The target is a putative restriction endonuclease domain-containing protein from Myxococcota.

Target sequence: MRKAAVYAAAGIPEYWIVNLHDDVVEVSRAPQREARAYTETRVARRGERLELVALPGTSAAVDDLLPED

Starting nanobody, numbered sequentially along the chain: QVQLQESGGGLVQAGGSLRLSCAASGSTFSSYIMDWDRQAPGKQRELVATINTGGSTDYADSVKGRFTISRDNAKNTVYLQMNSLKPEDTAVYYCNANIQFIGMAILDYWGQGTQVTVSS

Every structure and binding outcome here is a computer prediction, and none has been measured in the lab.

Problem: Is binding lost with M104D+I106W in the nanobody's CDR3?

Solution: No, predicted binding is about the same, so the starting design remains the template, the best design so far. There, M104 touches the target's L55, while I106 nestles against the target's Y7, I12 and Y15 and forms backbone hydrogen bonds with its E14 and W16. The variant has no reliable pose, so we can't say how the new residues fit.

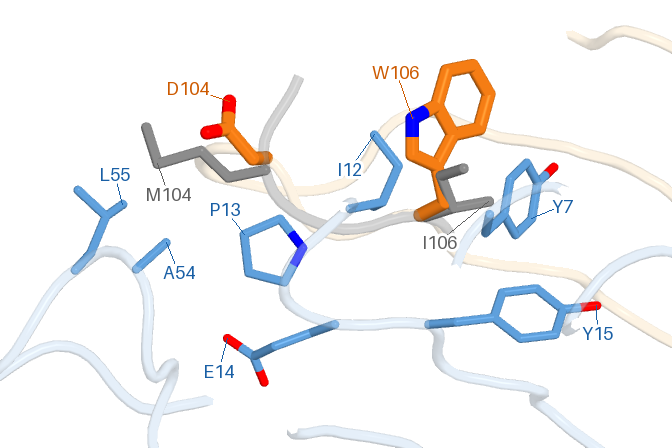
M104D and I106W near the target's Y7, I12, Y15 and L55, with old side chains gray, new ones orange and target residues blue. These views use one predicted model apiece and draw its polar contacts as dashes; a bond that most other predictions lack is treated as absent in the text.

Problem: Can I order D35N+Y109F without worrying about losing binding?

Solution: No, predicted binding drops. In the template, D35 in CDR1 forms a salt bridge with the target's K3, and Y109 in CDR3 lies against the target's V18 and L20. The swaps remove a charge and a hydroxyl. Either could matter, and the variant's placement is too uncertain to tell.

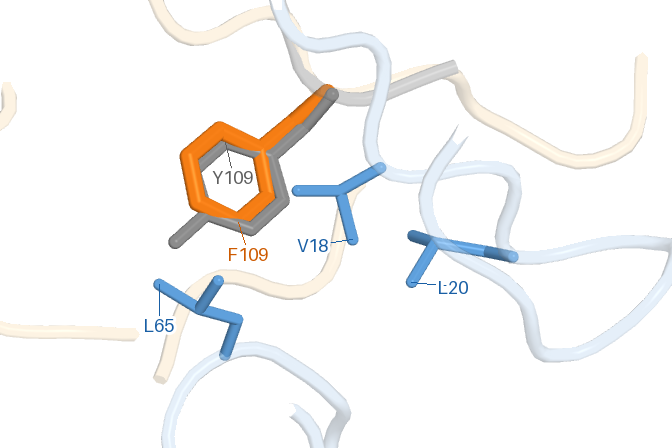
Y109F with the target's V18, L20 and L65.

Problem: How does I102W+A105R+I106E in CDR3 alter the interaction?

Solution: The predicted interaction is diminished, with no dependable pose. The template's I102 only grazes the target's L55, and its A105 meets the target's E14. Putting a charge at 106, among the target's largely nonpolar Y7, I12 and Y15, is a plausible cost, though the other swaps may contribute.

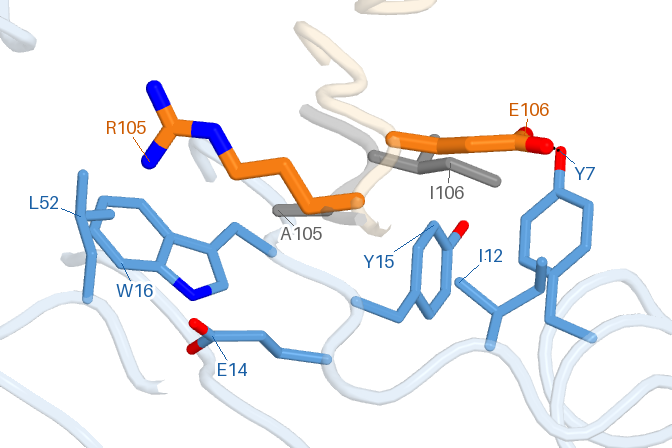
A105R and I106E with the target's Y7, I12, E14 and Y15.

Problem: Is binding lost with G103R?

Solution: No, it's predicted to be preserved, and the template stays. G103 in CDR3 has no lasting contact with the target, so there may be little to disturb. The arginine variant can't be placed with confidence.

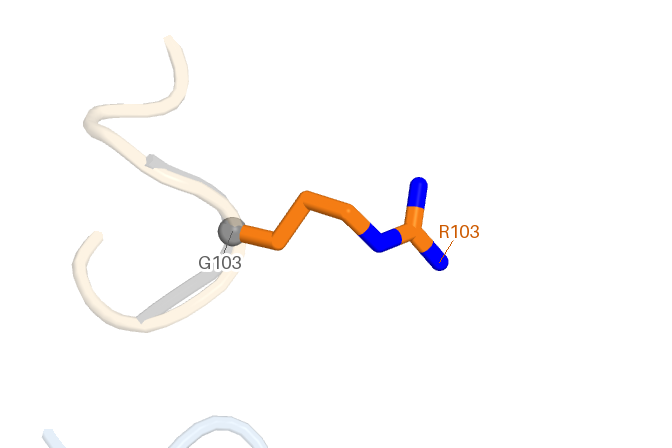
G103R, with no target residue close enough to draw.

Problem: Can I order G103Y without worrying about losing binding?

Solution: Yes, predicted binding holds steady, although the pose is again uncertain and the swap isn't kept. Two very different large side chains make little difference here, suggesting that this spot in the loop faces solvent.

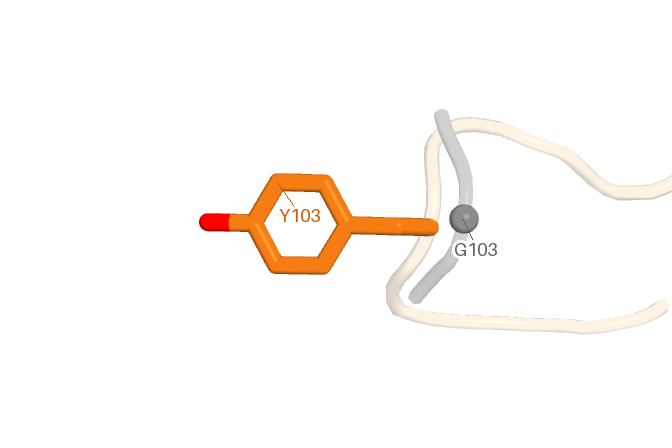
G103Y, with no target residue within drawing range.

Problem: What does L107A do to the interaction?

Solution: The predicted interaction weakens. L107 in CDR3 rests against the target's W16. The variant yields no trustworthy pose, but alanine is probably too short to cover that large aromatic ring.

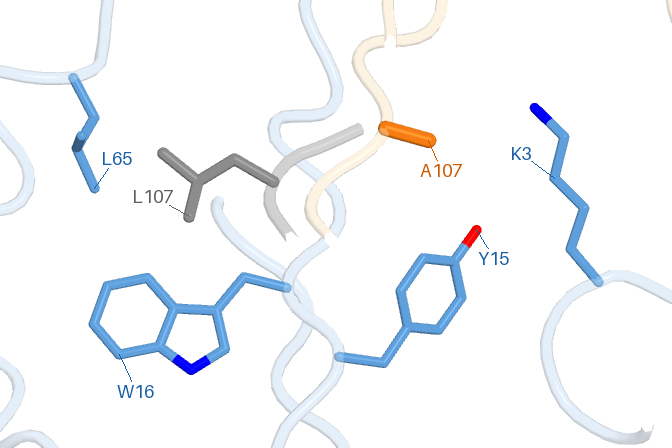
L107A laid onto the earlier design's pose, with the target's K3, Y15, W16 and L65.

Problem: Is binding lost with F101Y+L107I?

Solution: No, computed binding is about level, and the template is unchanged. In CDR3, tyrosine keeps phenylalanine's contact with the target's L52, and isoleucine keeps leucine's with the target's W16. The binder's D35 loses some packing with the target's K3. Both swaps conserve size and most nonpolar surface, which may explain the tolerance.

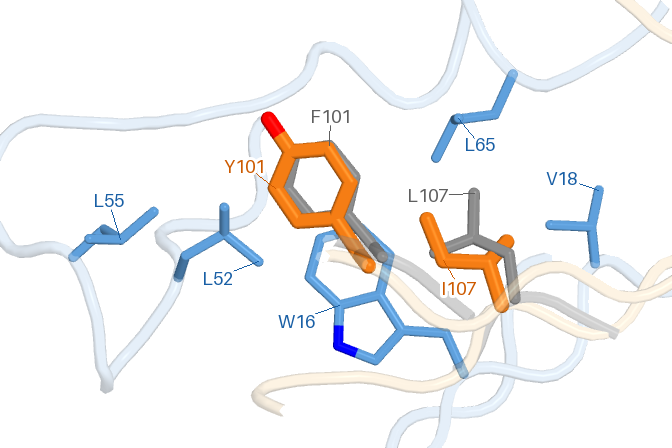
F101Y and L107I with the target's W16, V18, L52 and L55.

Problem: Can I order N98P+F101M+L107I without worrying about losing binding?

Solution: Yes, binding is predicted to improve, and this becomes the template. At 98 in CDR3, asparagine brushes the target's K3, and proline brushes its Y7 too. I107 stays on the target's W16, while M101 lets go of the target's L52 and the binder's I102 takes over.

The binder's N96 and Y109 gain backbone-directed hydrogen bonds with the target's K3 and L65, respectively, while framework Q44 loses one to the target's R2. Proline may stiffen the loop, but no single swap can take the credit.

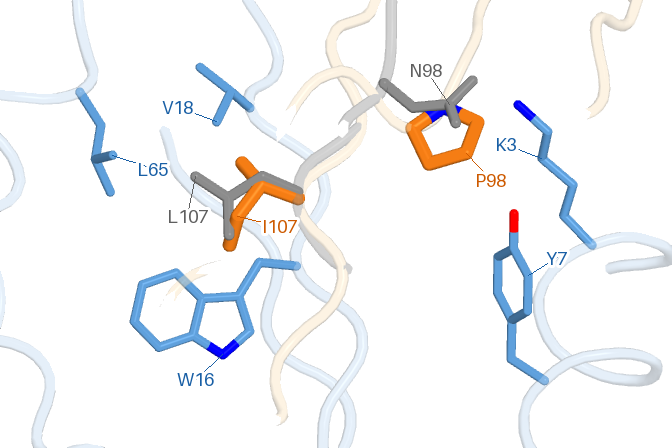
N98P and L107I with the target's K3, Y7, W16, V18 and L65.

Problem: How does T28G+M104R+D108E alter the interaction?

Solution: The predicted interaction is essentially unaltered, so the template stands. Position 28 in CDR1 has no steady target contact either way. R104 keeps methionine's contact with the target's P13 but not its A54. E108 in CDR3 preserves aspartate's salt bridge to the target's K3 and hydrogen bonds to its Y15, W16 and V18.

The binder's D37 gains a salt bridge to the target's K3, while Y109 loses its hold on the target's L20 and L65. Gains and losses may cancel.

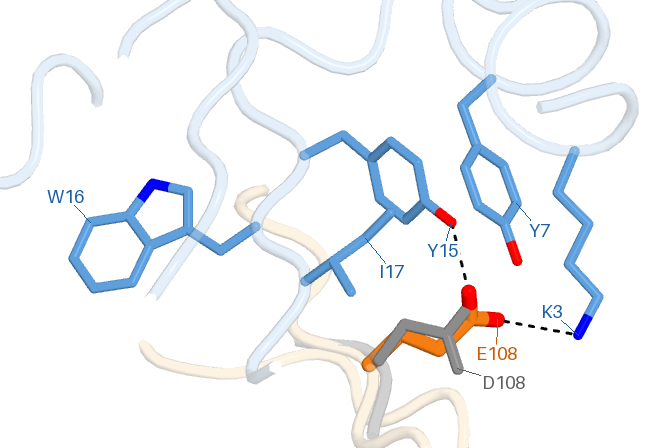
D108E with the target's K3, Y7, Y15, W16 and I17.

Problem: Is binding lost with Y109M?

Solution: Yes, predicted binding declines. The template's Y109 covers the target's V18 and L20 and hydrogen-bonds to the backbone of its L65. No convincing pose emerges for methionine, which has neither ring nor hydroxyl, so being hydrophobic seems insufficient here.

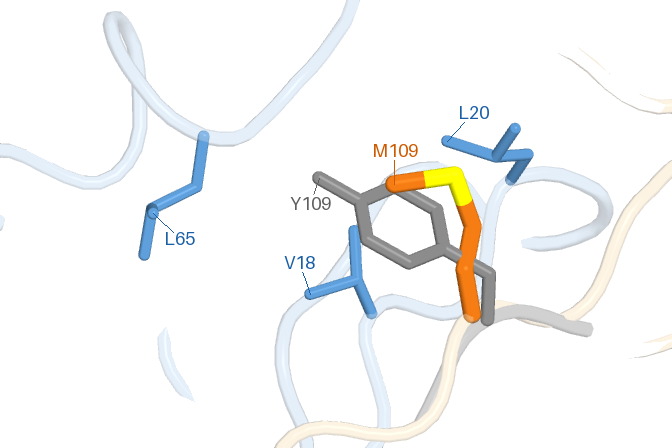
Y109M with the target's V18, L20 and L65.

Problem: Can I order I102Y without worrying about losing binding?

Solution: Yes, predicted binding holds steady, but the swap isn't carried forward. Isoleucine touches the target's L52, and the larger tyrosine reaches its L55 as well. The binder's D37 gains a salt bridge to the target's K3, but N96 and Y109 lose their hydrogen bonds to the target, perhaps offsetting the extra contact.

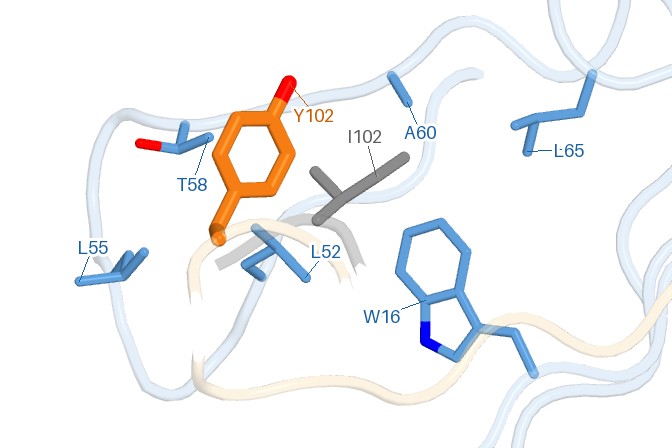
I102Y with the target's W16, L52 and L55.

Problem: What does A105G do to the interaction?

Solution: The predicted interaction is enhanced, giving a new template. Alanine presses against the target's E14, whereas glycine only skims its I12, P13 and E14. Elsewhere, the binder's M101 reaches the target's W16, and framework D37 and L47 engage the target's K3. The binder's D35 and N96 give up some contact with that lysine, and I102 leaves the target's L52.

Since the gains lie away from the swap, glycine probably helps by letting the loop settle differently.

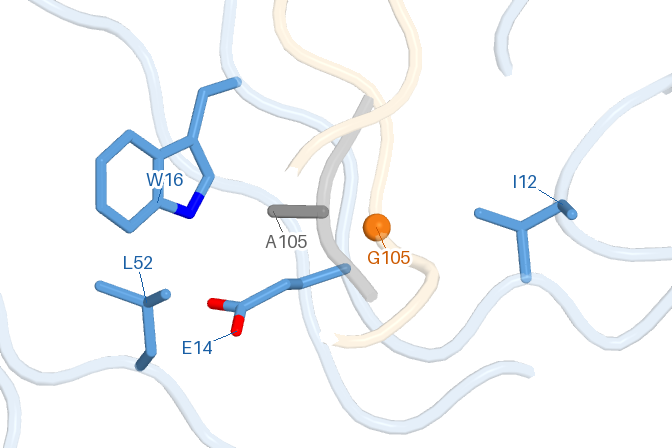
A105G with the target's I12, E14, W16 and L52.

Problem: Is binding lost with I102R+M104R?

Solution: No, it's predicted to be gained, and both arginines join the template. They keep their predecessors' partners, 102 with the target's L55 and 104 with its P13, and the binder's M101 adds the target's L52. Arginine's long stem can lie against nonpolar groups while its charge stays in water, which may suit these positions. Neither forms a salt bridge, and their contributions can't be separated.

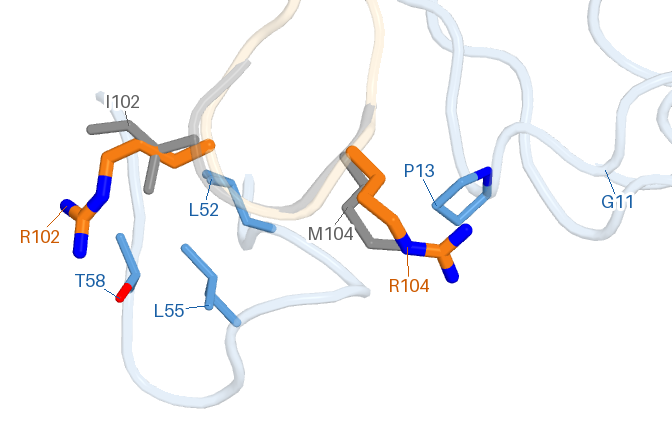
I102R and M104R with the target's P13, L52 and L55.

Problem: Can I order R104V+Y109F without worrying about losing binding?

Solution: No, computed binding drops. F109 still meets the target's V18, as tyrosine does, but V104 leaves the target's P13 for its A54 and L55. The binder's M101, R102 and I107 lose the target's W16, L55 and V18, respectively. Valine may pull the loop out of position, although Y109F is also in an earlier weaker variant and could share the blame.

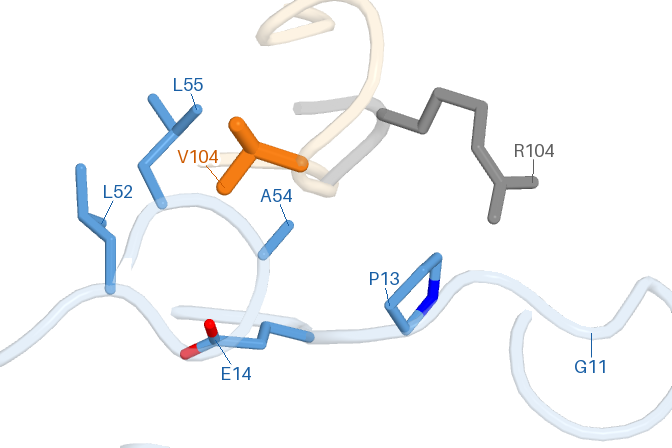
R104V with the target's P13, A54 and L55.

Problem: How does D108E alone alter the interaction?

Solution: The predicted interaction is diminished. Glutamate keeps the salt bridge to the target's K3 and the hydrogen bonds to its Y15, W16 and V18. It even adds a hydrogen bond to the target's Y7, but loses aspartate's contact with its I17.

The contacts don't clearly explain the drop. The longer side chain may fit less snugly, a cost that the other swaps or the different template could mask in T28G+M104R+D108E.

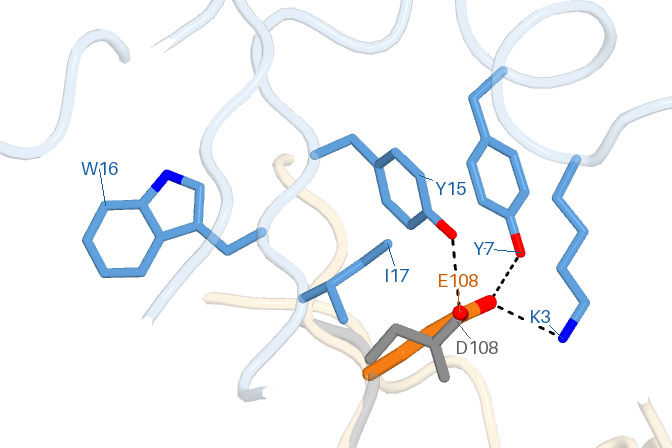
D108E with the target's K3, Y7, Y15 and I17.

Problem: Is binding lost with G103A+I107V+D108N?

Solution: Yes, predicted binding falls sharply, and no reliable pose remains. The template's G103 only skirts the target's P13, A54 and L55, but I107 lies against the target's W16, V18 and L65, and D108 pairs with its K3. Shrinking the hydrophobic side chain and neutralizing its neighbor could both hurt, though neither is tested alone.

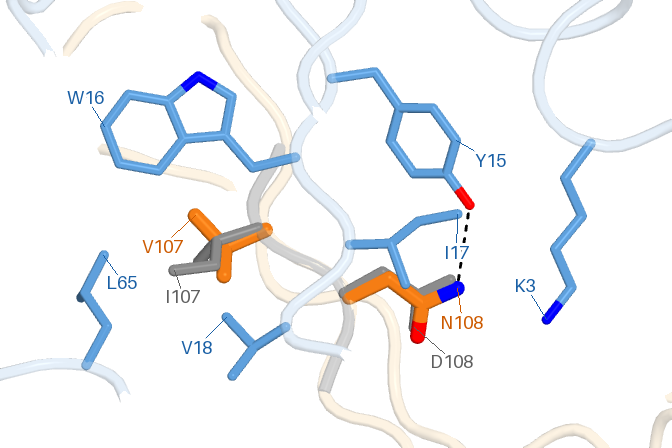
I107V and D108N with the target's K3, Y15, W16, V18 and L65.

Problem: Can I order R104Q+G105P+Y109N without worrying about losing binding?

Solution: No, expect a large drop in predicted binding, with the pose left uncertain. In the template, R104 touches the target's P13, G105 passes lightly over its I12, P13 and E14, and Y109 covers its V18. Proline restricts the backbone where glycine helps, and asparagine removes the ring at 109. Either could account for the loss.

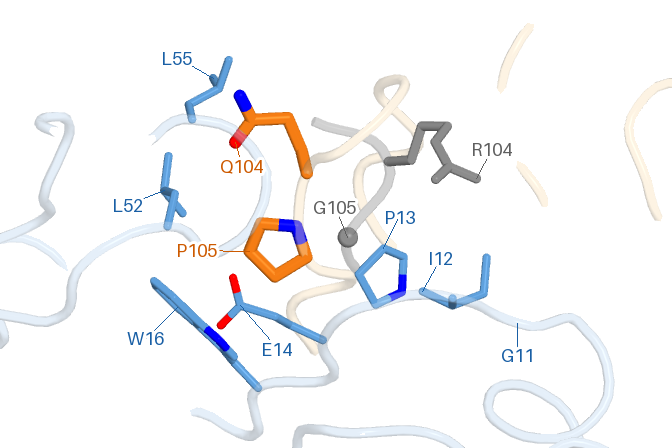
R104Q and G105P with the target's I12, P13 and E14.

Problem: What does D35E+R104L do to the interaction?

Solution: The predicted interaction is greatly diminished. E35 retains the salt bridge to the target's K3, but L104, like valine, trades the target's P13 for its A54 and L55. The binder's M101 loses the target's W16 and L52, and framework L47 loses its backbone hydrogen bond to the target's M1. A branched hydrophobic residue at 104 may misplace the loop, though the longer acid at 35 could also contribute.

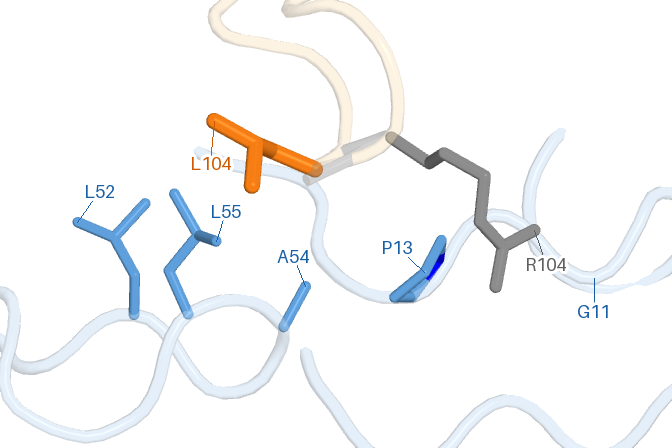
R104L with the target's P13, A54 and L55.

Problem: Is binding lost with T28G+R104N?

Solution: No, it's predicted to improve, and this variant becomes the template. Position 28 still has no steady contact, and N104 touches the target's P13 just as arginine does. The contacts don't explain the gain or assign it to either swap, but a positive charge at 104 appears unnecessary.

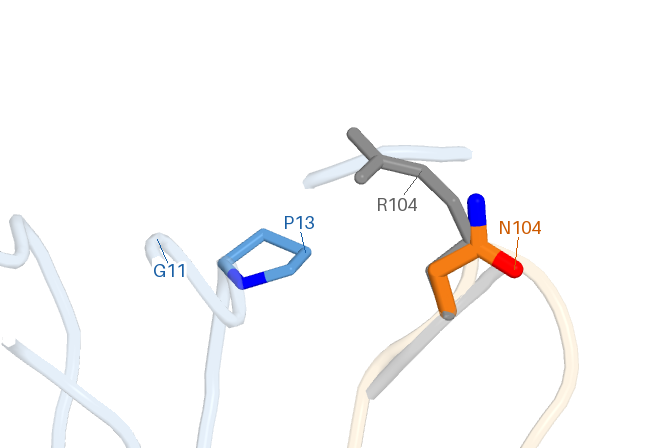
R104N with the target's G11 and P13.

The best design overall carries T28G+N98P+F101M+I102R+M104N+A105G+L107I. It is predicted to bind far better than the starting nanobody, and its modelled interface is confident.

Final sequence: QVQLQESGGGLVQAGGSLRLSCAASGSGFSSYIMDWDRQAPGKQRELVATINTGGSTDYADSVKGRFTISRDNAKNTVYLQMNSLKPEDTAVYYCNAPIQMRGNGIIDYWGQGTQVTVSS

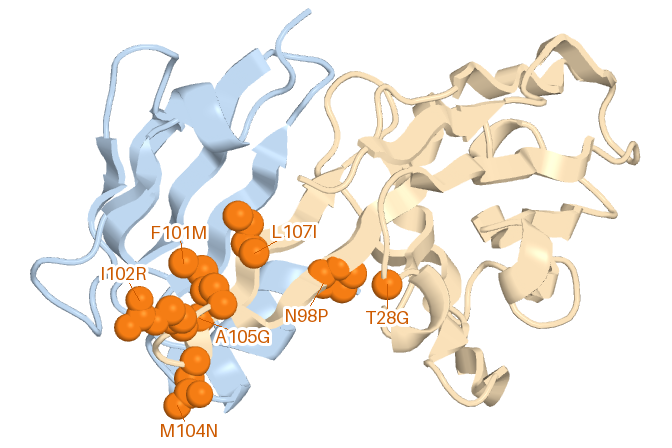
The final complex, with the target pale blue, the binder pale orange and side chains that differ from the start as orange spheres.

The predictions favor a binder that lays a strand alongside the target's own, with I106, D108 and framework W110 making backbone hydrogen bonds to the target's E14, W16 and V18. Along that strand they favor a hydrophobic residue at 106 for the target's Y7, I12 and Y15, isoleucine or leucine at 107 for its W16, and tyrosine at 109 for its V18. The target's K3 is best met by aspartates, at the binder's 35, 37 and 108.

In the rest of CDR3, the favored combination is proline at 98, methionine at 101 against the target's W16 and L52, arginine at 102 against its L55, a polar residue at 104 beside its P13, and glycine at 105. The predictions argue against shrinking 107, replacing Y109 or lengthening D108. With less certainty, since these swaps come only in combinations, they also disfavor neutralizing D35 or D108, valine or leucine at 104, proline at 105 and a charge at 106.